A minibinder for a phage protein from Candidatus Roizmanbacteria

The surface that the binder covers is mostly helical, with short loops at its margins, and mixes nonpolar side chains with polar and charged ones. It belongs to a phage protein from Candidatus Roizmanbacteria, and the sequence used may be a single domain. The binder has 65 residues and meets this surface with two helices.

Target sequence: MVDNKFDLNIKDQDGFRKFIEYEAATLIISLLEKGSVDEEKAGKLSQITLDLIIPGMTVEELYLSGVKLDNHDPELAPVVYKIMKIYEEKFEKKAIEQVSAMVKNKQFGQAQDIVKKVLQFKMGN

Starting binder sequence: ERSRREAAERARREAKIEFLSFLVSEVAKLIARDGDPARRAQLERALPKFVSQLEEVRRSSRRSQ

A model of the two together, with the target as the first chain:
Amino acid sequence: MVDNKFDLNIKDQDGFRKFIEYEAATLIISLLEKGSVDEEKAGKLSQITLDLIIPGMTVEELYLSGVKLDNHDPELAPVVYKIMKIYEEKFEKKAIEQVSAMVKNKQFGQAQDIVKKVLQFKMGN
Amino acid sequence: ERSRREAAERARREAKIEFLSFLVSEVAKLIARDGDPARRAQLERALPKFVSQLEEVRRSSRRSQ
């Protein structure tokens, strides 16, 4: 049972960041408990999380950085899934606006990456 | 400018400490629960790794004022 330190109001950037941190930490613990990773991999996963998920990031920055977690190590894919699920449930209008702005600003690579992740999430779920 | 950068660095260190402390605490609890010896051995190897990461972060948290 996780304590109340991660009792999160997932409405703002601090809450969203702590949600991501909590999901990453509980995933790492679960992988260790199952024997799916050794201590070096567990340390790598924790470092990847701390490198990509930084205080002061906006919700949009946390989303963009968070969905890249599994690019650094596939073991983090379950965290990416949960990030996308929460973002869809609470922030999907912002995601659509962000893609539209990227297209208008000719940032097609970034827009394509977001669309691919969203489609994979929706189709795989 | 300098003050804002220092506040951001403190916030980042504090977040790392919180995250790593949570990992250390939860792994220690699992070790204490006595389970499969192979799982316990894995957890016992992982705990020092996280403790080392936490100590490294704490060493870097010296005040810069």

All structures and outcomes described here are computed predictions, and none comes from an experiment. Each candidate makes one replacement in the template, the best design up to that point, and is compared with it. A replacement is carried forward only when its candidate becomes the template.

1. Tryptophan in place of Phe50, in the binder's second helix, is expected to hurt. The phenylalanine rests against the target's Leu32 and Ala42. Tryptophan keeps these partners, reaches Ile28 and hydrogen-bonds to Ser46. Elsewhere, binder Gln53 gains a hydrogen bond to target Gln47, but binder Arg12, Leu20 and Gln42 each lose a contact. The larger ring may fit only by shifting the rest of the binder.

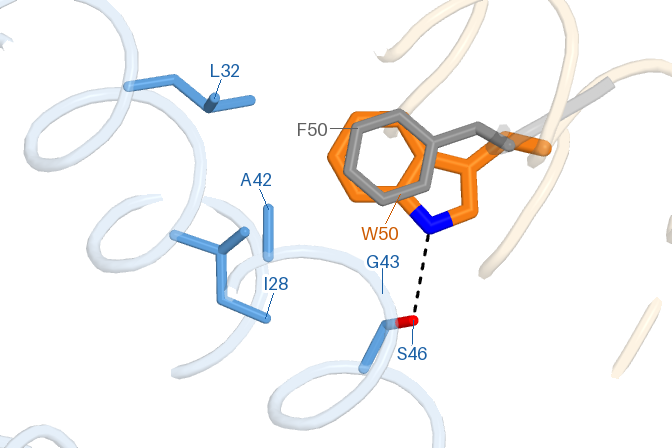
Tryptophan (orange) in place of Phe50 (gray), with target residues in blue, including Ile28, Leu32, Ala42 and Ser46. In every panel, a dashed line is a polar contact in that particular model; only those that persist from model to model count as bonds in the text.

2. With tyrosine in place of Arg45, also in the second helix, the predicted effect is negative. The arginine lies along the target's Glu39 and forms a salt bridge with it. Tyrosine still touches the glutamate but has no charge to offer, and binder Leu43 parts from target Leu32. The missing ion pair is a likely cause.

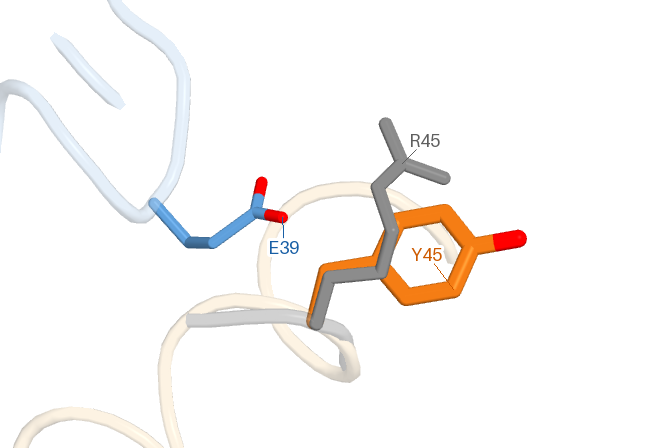
Tyrosine in place of Arg45, beside target Glu39.

3. Tyrosine in place of Phe22, in the first helix, leaves the prediction essentially unchanged. The phenylalanine touches the target's Val2, Phe6, Tyr22, Ala25 and Thr26, whereas the new ring keeps only Tyr22 and Ala25. The other contacts appear to be dispensable.

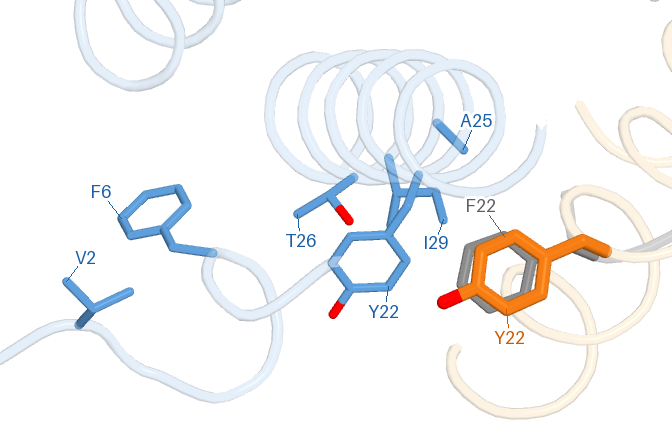
Tyrosine in place of Phe22, with target Val2, Phe6, Tyr22, Ala25 and Thr26.

4. Glutamine in place of Ala15 makes no appreciable predicted difference. This first-helix alanine touches Pro55 in a target loop. Glutamine preserves the contact and adds hydrogen bonds to the target's Glu21 and the backbone of Ile53. Such bonds may do little more than repay the cost of taking polar groups out of water.

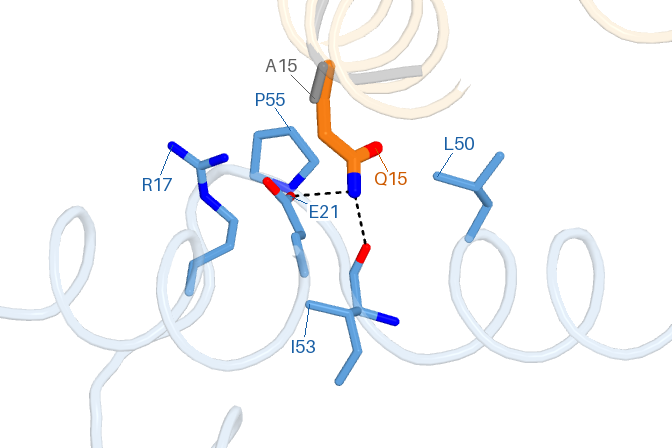
Glutamine in place of Ala15, near target Glu21, Ile53 and Pro55.

5. For glutamine in place of Lys49, in the second helix, the predicted effect is neutral. The lysine forms a salt bridge with the target's Glu40 and lies over Gly43, while glutamine only grazes Glu39 and Gly43. This ion pair seems to contribute little on balance.

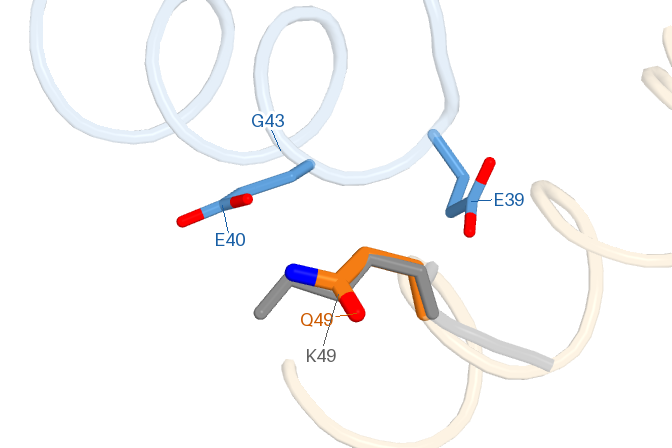
Glutamine in place of Lys49, with target Glu39, Glu40 and Gly43.

6. Alanine in place of Phe22 brings a large predicted loss. Where the ring covers the target's Tyr22, Ala25 and their neighbors, the methyl group makes no lasting contact. Binder Arg12 also slips off target Pro55. Since tyrosine is tolerated, the position probably needs enough side chain to reach the target helix.

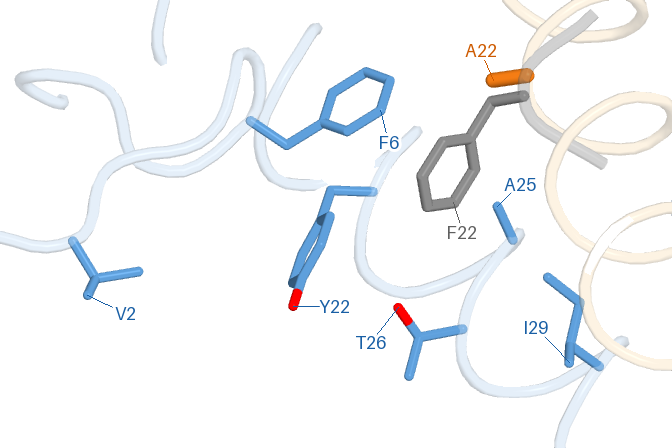
Alanine in place of Phe22, opposite target Tyr22, Ala25 and Thr26.

7. Arginine in place of Phe22 is expected neither to help nor to hurt. It gives up the ring's broad contact and merely brushes the target's Tyr22 and Ala25. Taken with tyrosine and alanine, this suggests that size matters more than aromatic character, although such light contact does not fully explain why arginine suffices.

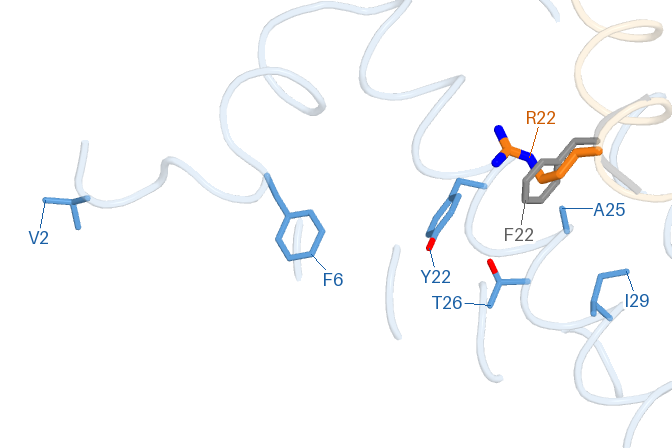
Arginine in place of Phe22, near target Tyr22 and Ala25.

8. A predicted loss follows from glutamine in place of Arg12, in the first helix. Both side chains lie against the target's Ile54 and Pro55, so the contacts do not account for the result. Arginine's positive charge may suit a region that includes target Asp51, but no salt bridge is modelled there.

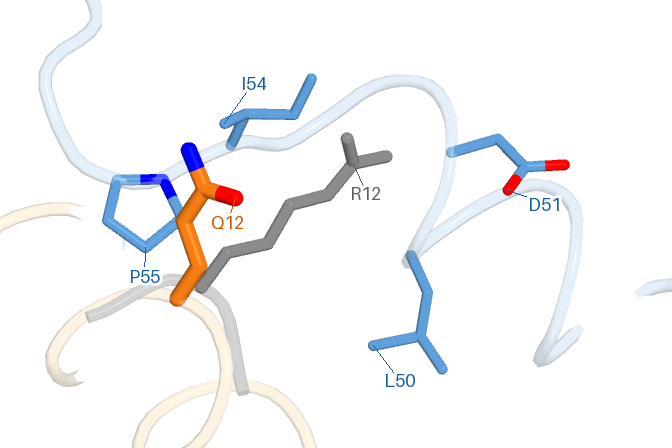
Glutamine in place of Arg12, with target Asp51, Ile54 and Pro55.

9. Glutamate in place of Arg39, in the second helix, is expected to hurt. The arginine hydrogen-bonds to the backbone of the target's Glu33 and Lys34, at the end of a helix, where free carbonyl groups typically welcome a donor. Glutamate cannot donate these bonds and brings its negative charge close to Glu33, either of which could explain the loss. Binder Leu30 also leaves that glutamate, while Leu43 moves against it.

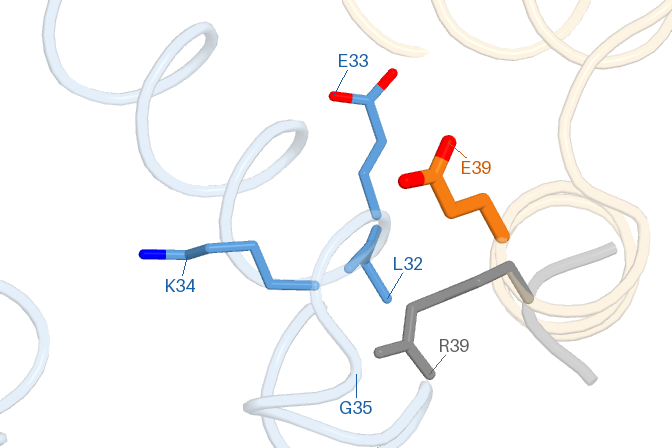
Glutamate in place of Arg39, with target Leu32, Glu33 and Lys34.

10. The predicted effect of tyrosine in place of Glu26 is strongly negative. This first-helix glutamate rests on the target's Ile29. Tyrosine adds contact with Thr26, and binder Val27 now reaches Ile29, but binder Arg39 loses its hydrogen bond to the backbone of target Glu33. The bulky ring may disturb how the helices sit, though the contacts alone hardly explain so large a loss.

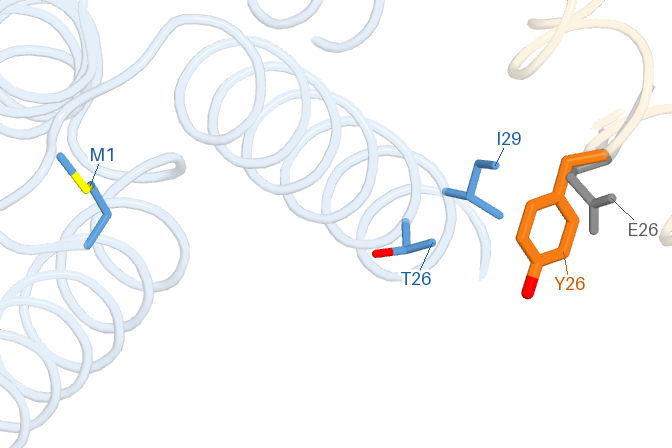
Tyrosine in place of Glu26, beside target Thr26 and Ile29.

11. Asparagine in place of Phe19 is expected to hurt badly. The ring projects from the first helix and settles between two target helices, with Glu21, Ala24 and Ala25 on one side and Ser46, Thr49 and Leu50 on the other. With asparagine, the binder cannot be placed reliably on the target, so no new contacts can be described. A small polar amide presumably cannot stand in for this nonpolar anchor.

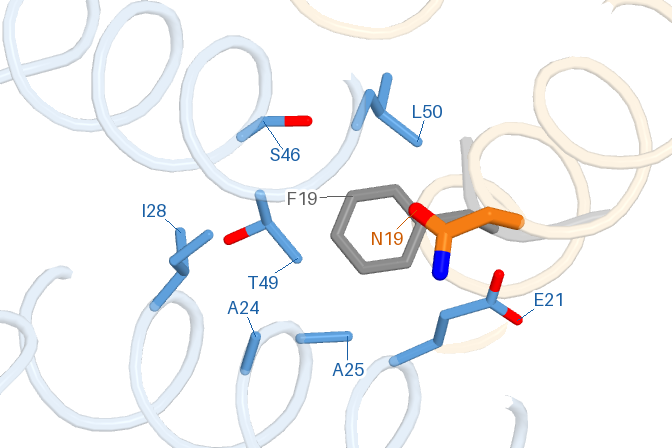
Asparagine in place of Phe19, with target Glu21, Ala24, Ala25, Ser46, Thr49 and Leu50.

12. Glutamate in place of Gln42, in the second helix, gives a large predicted loss. The glutamine hydrogen-bonds to the backbone of the target's Val37. Glutamate bonds to the backbone of Glu39 instead, which puts it near that residue's own negative charge. As the two side chains are nearly the same shape, repulsion and the loss of the amide donor are the likely causes.

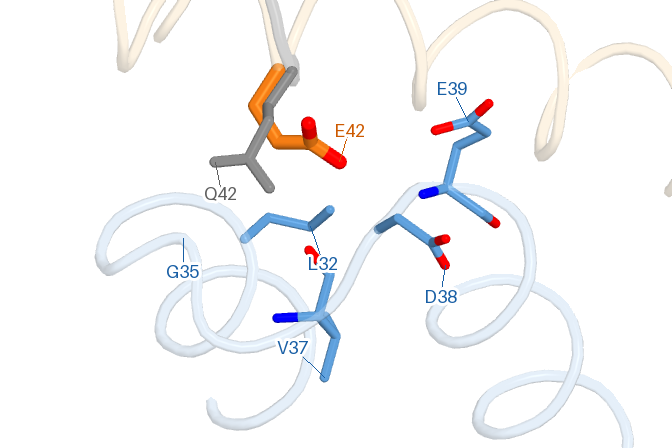
Glutamate in place of Gln42, near target Val37, Asp38 and Glu39.

13. Valine in place of Lys49 is expected to help, and this candidate becomes the template. The salt bridge to the target's Glu40 and the contact with Gly43 give way to contact with Glu39. Elsewhere, binder Glu18 forms a salt bridge with target Lys18, and binder Gln53 lies against target Gln47 and hydrogen-bonds to it. Glutamine at position 49 also removes the charge, without benefit, so the gain may come from valine's compact, nonpolar shape letting the binder settle differently.

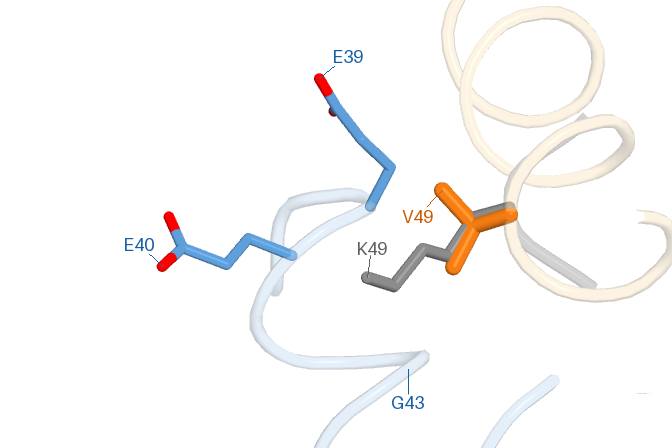
Valine in place of Lys49, with target Glu39, Glu40 and Gly43.

14. With glycine in place of Ala38, the prediction stays about level. Neither residue makes sustained contact with the target from this point in the second helix. Glycine often weakens a helix, but no such cost is apparent here.

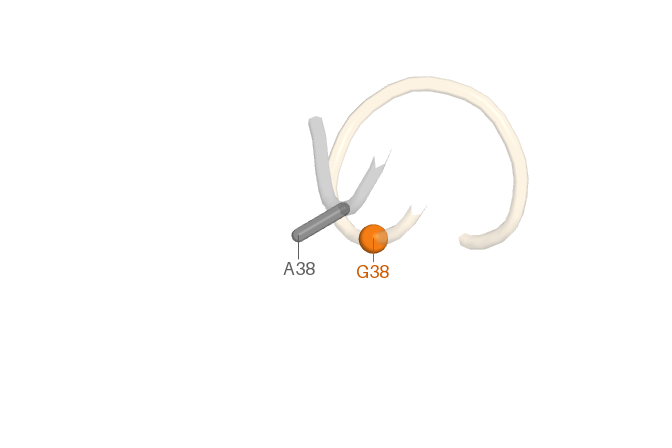
Glycine in place of Ala38, with no target residue close enough to be drawn.

15. Tyrosine in place of Phe22, now on the template containing Val49, again produces neither a predicted gain nor a loss. Here the phenylalanine touches just the target's Tyr22 and Ala25, and the tyrosine does the same. The added hydroxyl appears to be accommodated without finding a useful partner.

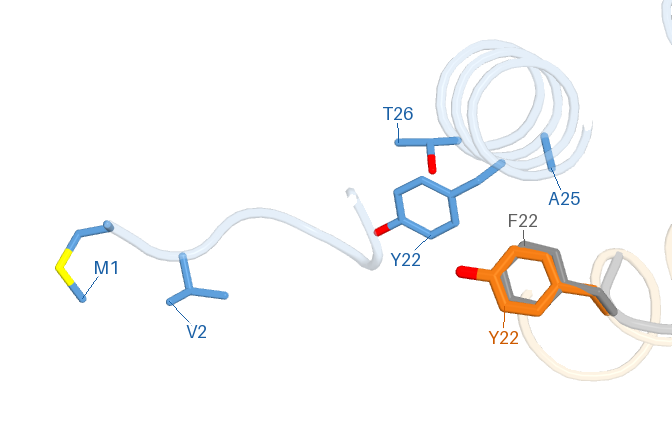
Tyrosine in place of Phe22, with target Tyr22, Ala25 and Thr26.

16. For histidine in place of Phe19, the predicted loss is large. Histidine retains contact with the target's Ala25 and Leu50 and hydrogen-bonds to Ser46, but no longer reaches Glu21 or Thr49. Together with the asparagine result, this suggests that the site needs a large nonpolar side chain, and that a smaller polar ring falls short even when it finds a hydrogen bond.

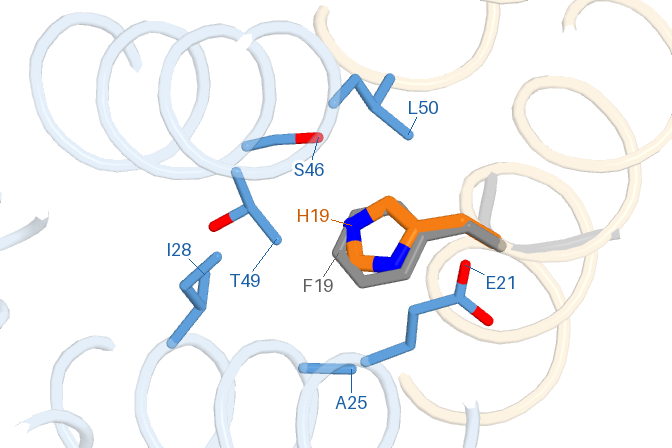
Histidine in place of Phe19, among target Glu21, Ala25, Ser46, Thr49 and Leu50.

17. Methionine in place of Ala11, in the first helix, has little predicted effect. The alanine only skims the target's Pro55, and methionine makes fuller contact with it. At the rim of the interface, this extra nonpolar contact may be too slight to offset restraining a flexible side chain.

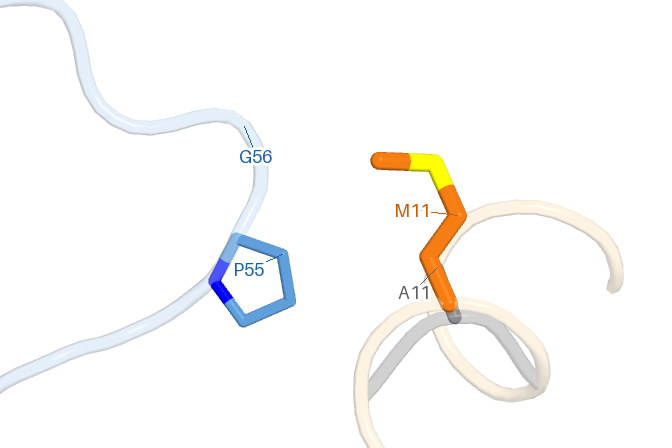
Methionine in place of Ala11, near target Pro55 and Gly56.

18. Alanine in place of Pro48 yields a predicted gain and joins Val49 in the new template. Neither residue has a stable contact with the target. Binder Phe22 regains target Thr26, while binder Arg39 no longer lies against the side of target Glu33. The benefit probably arises within the binder: proline lacks the backbone hydrogen that a regular helix needs, so alanine may steady the second helix and the interface residues it carries.

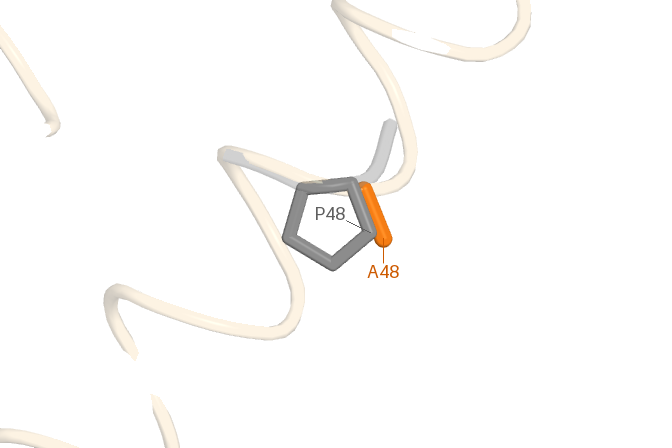
Alanine in place of Pro48, with no target residue near enough to be shown.

19. The predicted effect of glutamate in place of Ala11 is negligible. Glutamate touches the target's Pro55 more fully than alanine does but comes near the like-charged Asp14. These effects may cancel, or, as the methionine result also suggests, this peripheral position may simply matter little.

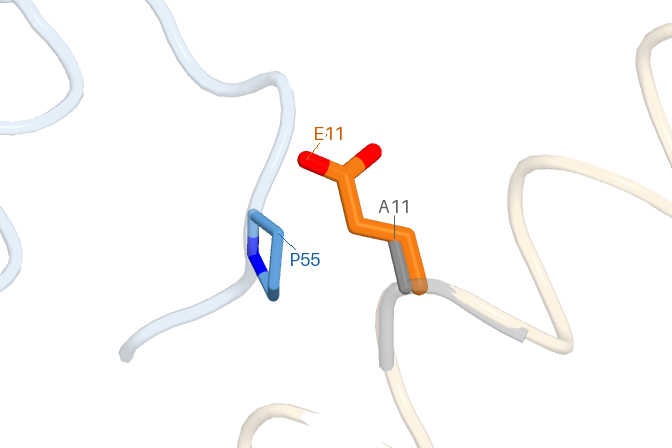
Glutamate in place of Ala11, beside target Pro55.

The best design overall is candidate 18, with valine in place of Lys49 and alanine in place of Pro48. It is predicted to be far better than the starting binder, and its interface is modelled with confidence.

Final binder sequence: ERSRREAAERARREAKIEFLSFLVSEVAKLIARDGDPARRAQLERALAVFVSQLEEVRRSSRRSQ

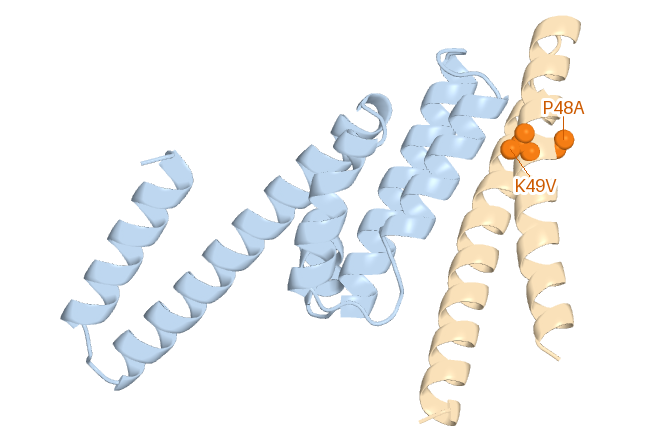
The whole final complex, with the target in pale blue, the binder in pale orange, and the changed side chains, Ala48 and Val49, as orange spheres.

On this target, the predictions favor a nonpolar core built around binder Phe19, lodged between the helices that carry the target's Ala25 and Leu50. Binder position 22 needs a large side chain facing target Tyr22 and Ala25, and phenylalanine, tyrosine or arginine will serve. At position 50, phenylalanine suits the target's Leu32 and Ala42 better than tryptophan does. Binder Leu20, Leu23 and Leu43 extend this core in the model, though no replacement tests them.

Around the core, the predictions favor hydrogen-bond donors and positive charge facing the target's backbone and acidic residues: binder Arg39 at the helix end around Glu33, neutral Gln42 near Val37, and Arg45 paired with Glu39. Arginine is also preferred to glutamine at position 12, beside the target's Ile54 and Pro55. The second helix fares best with valine at 49 and alanine at 48, while positions 11, 15 and 38 tolerate the replacements tried. The features predicted to be worth avoiding are smaller polar residues at binder position 19, alanine at 22, a bulky tyrosine at 26, negative charge at 39 or 42, and proline at 48.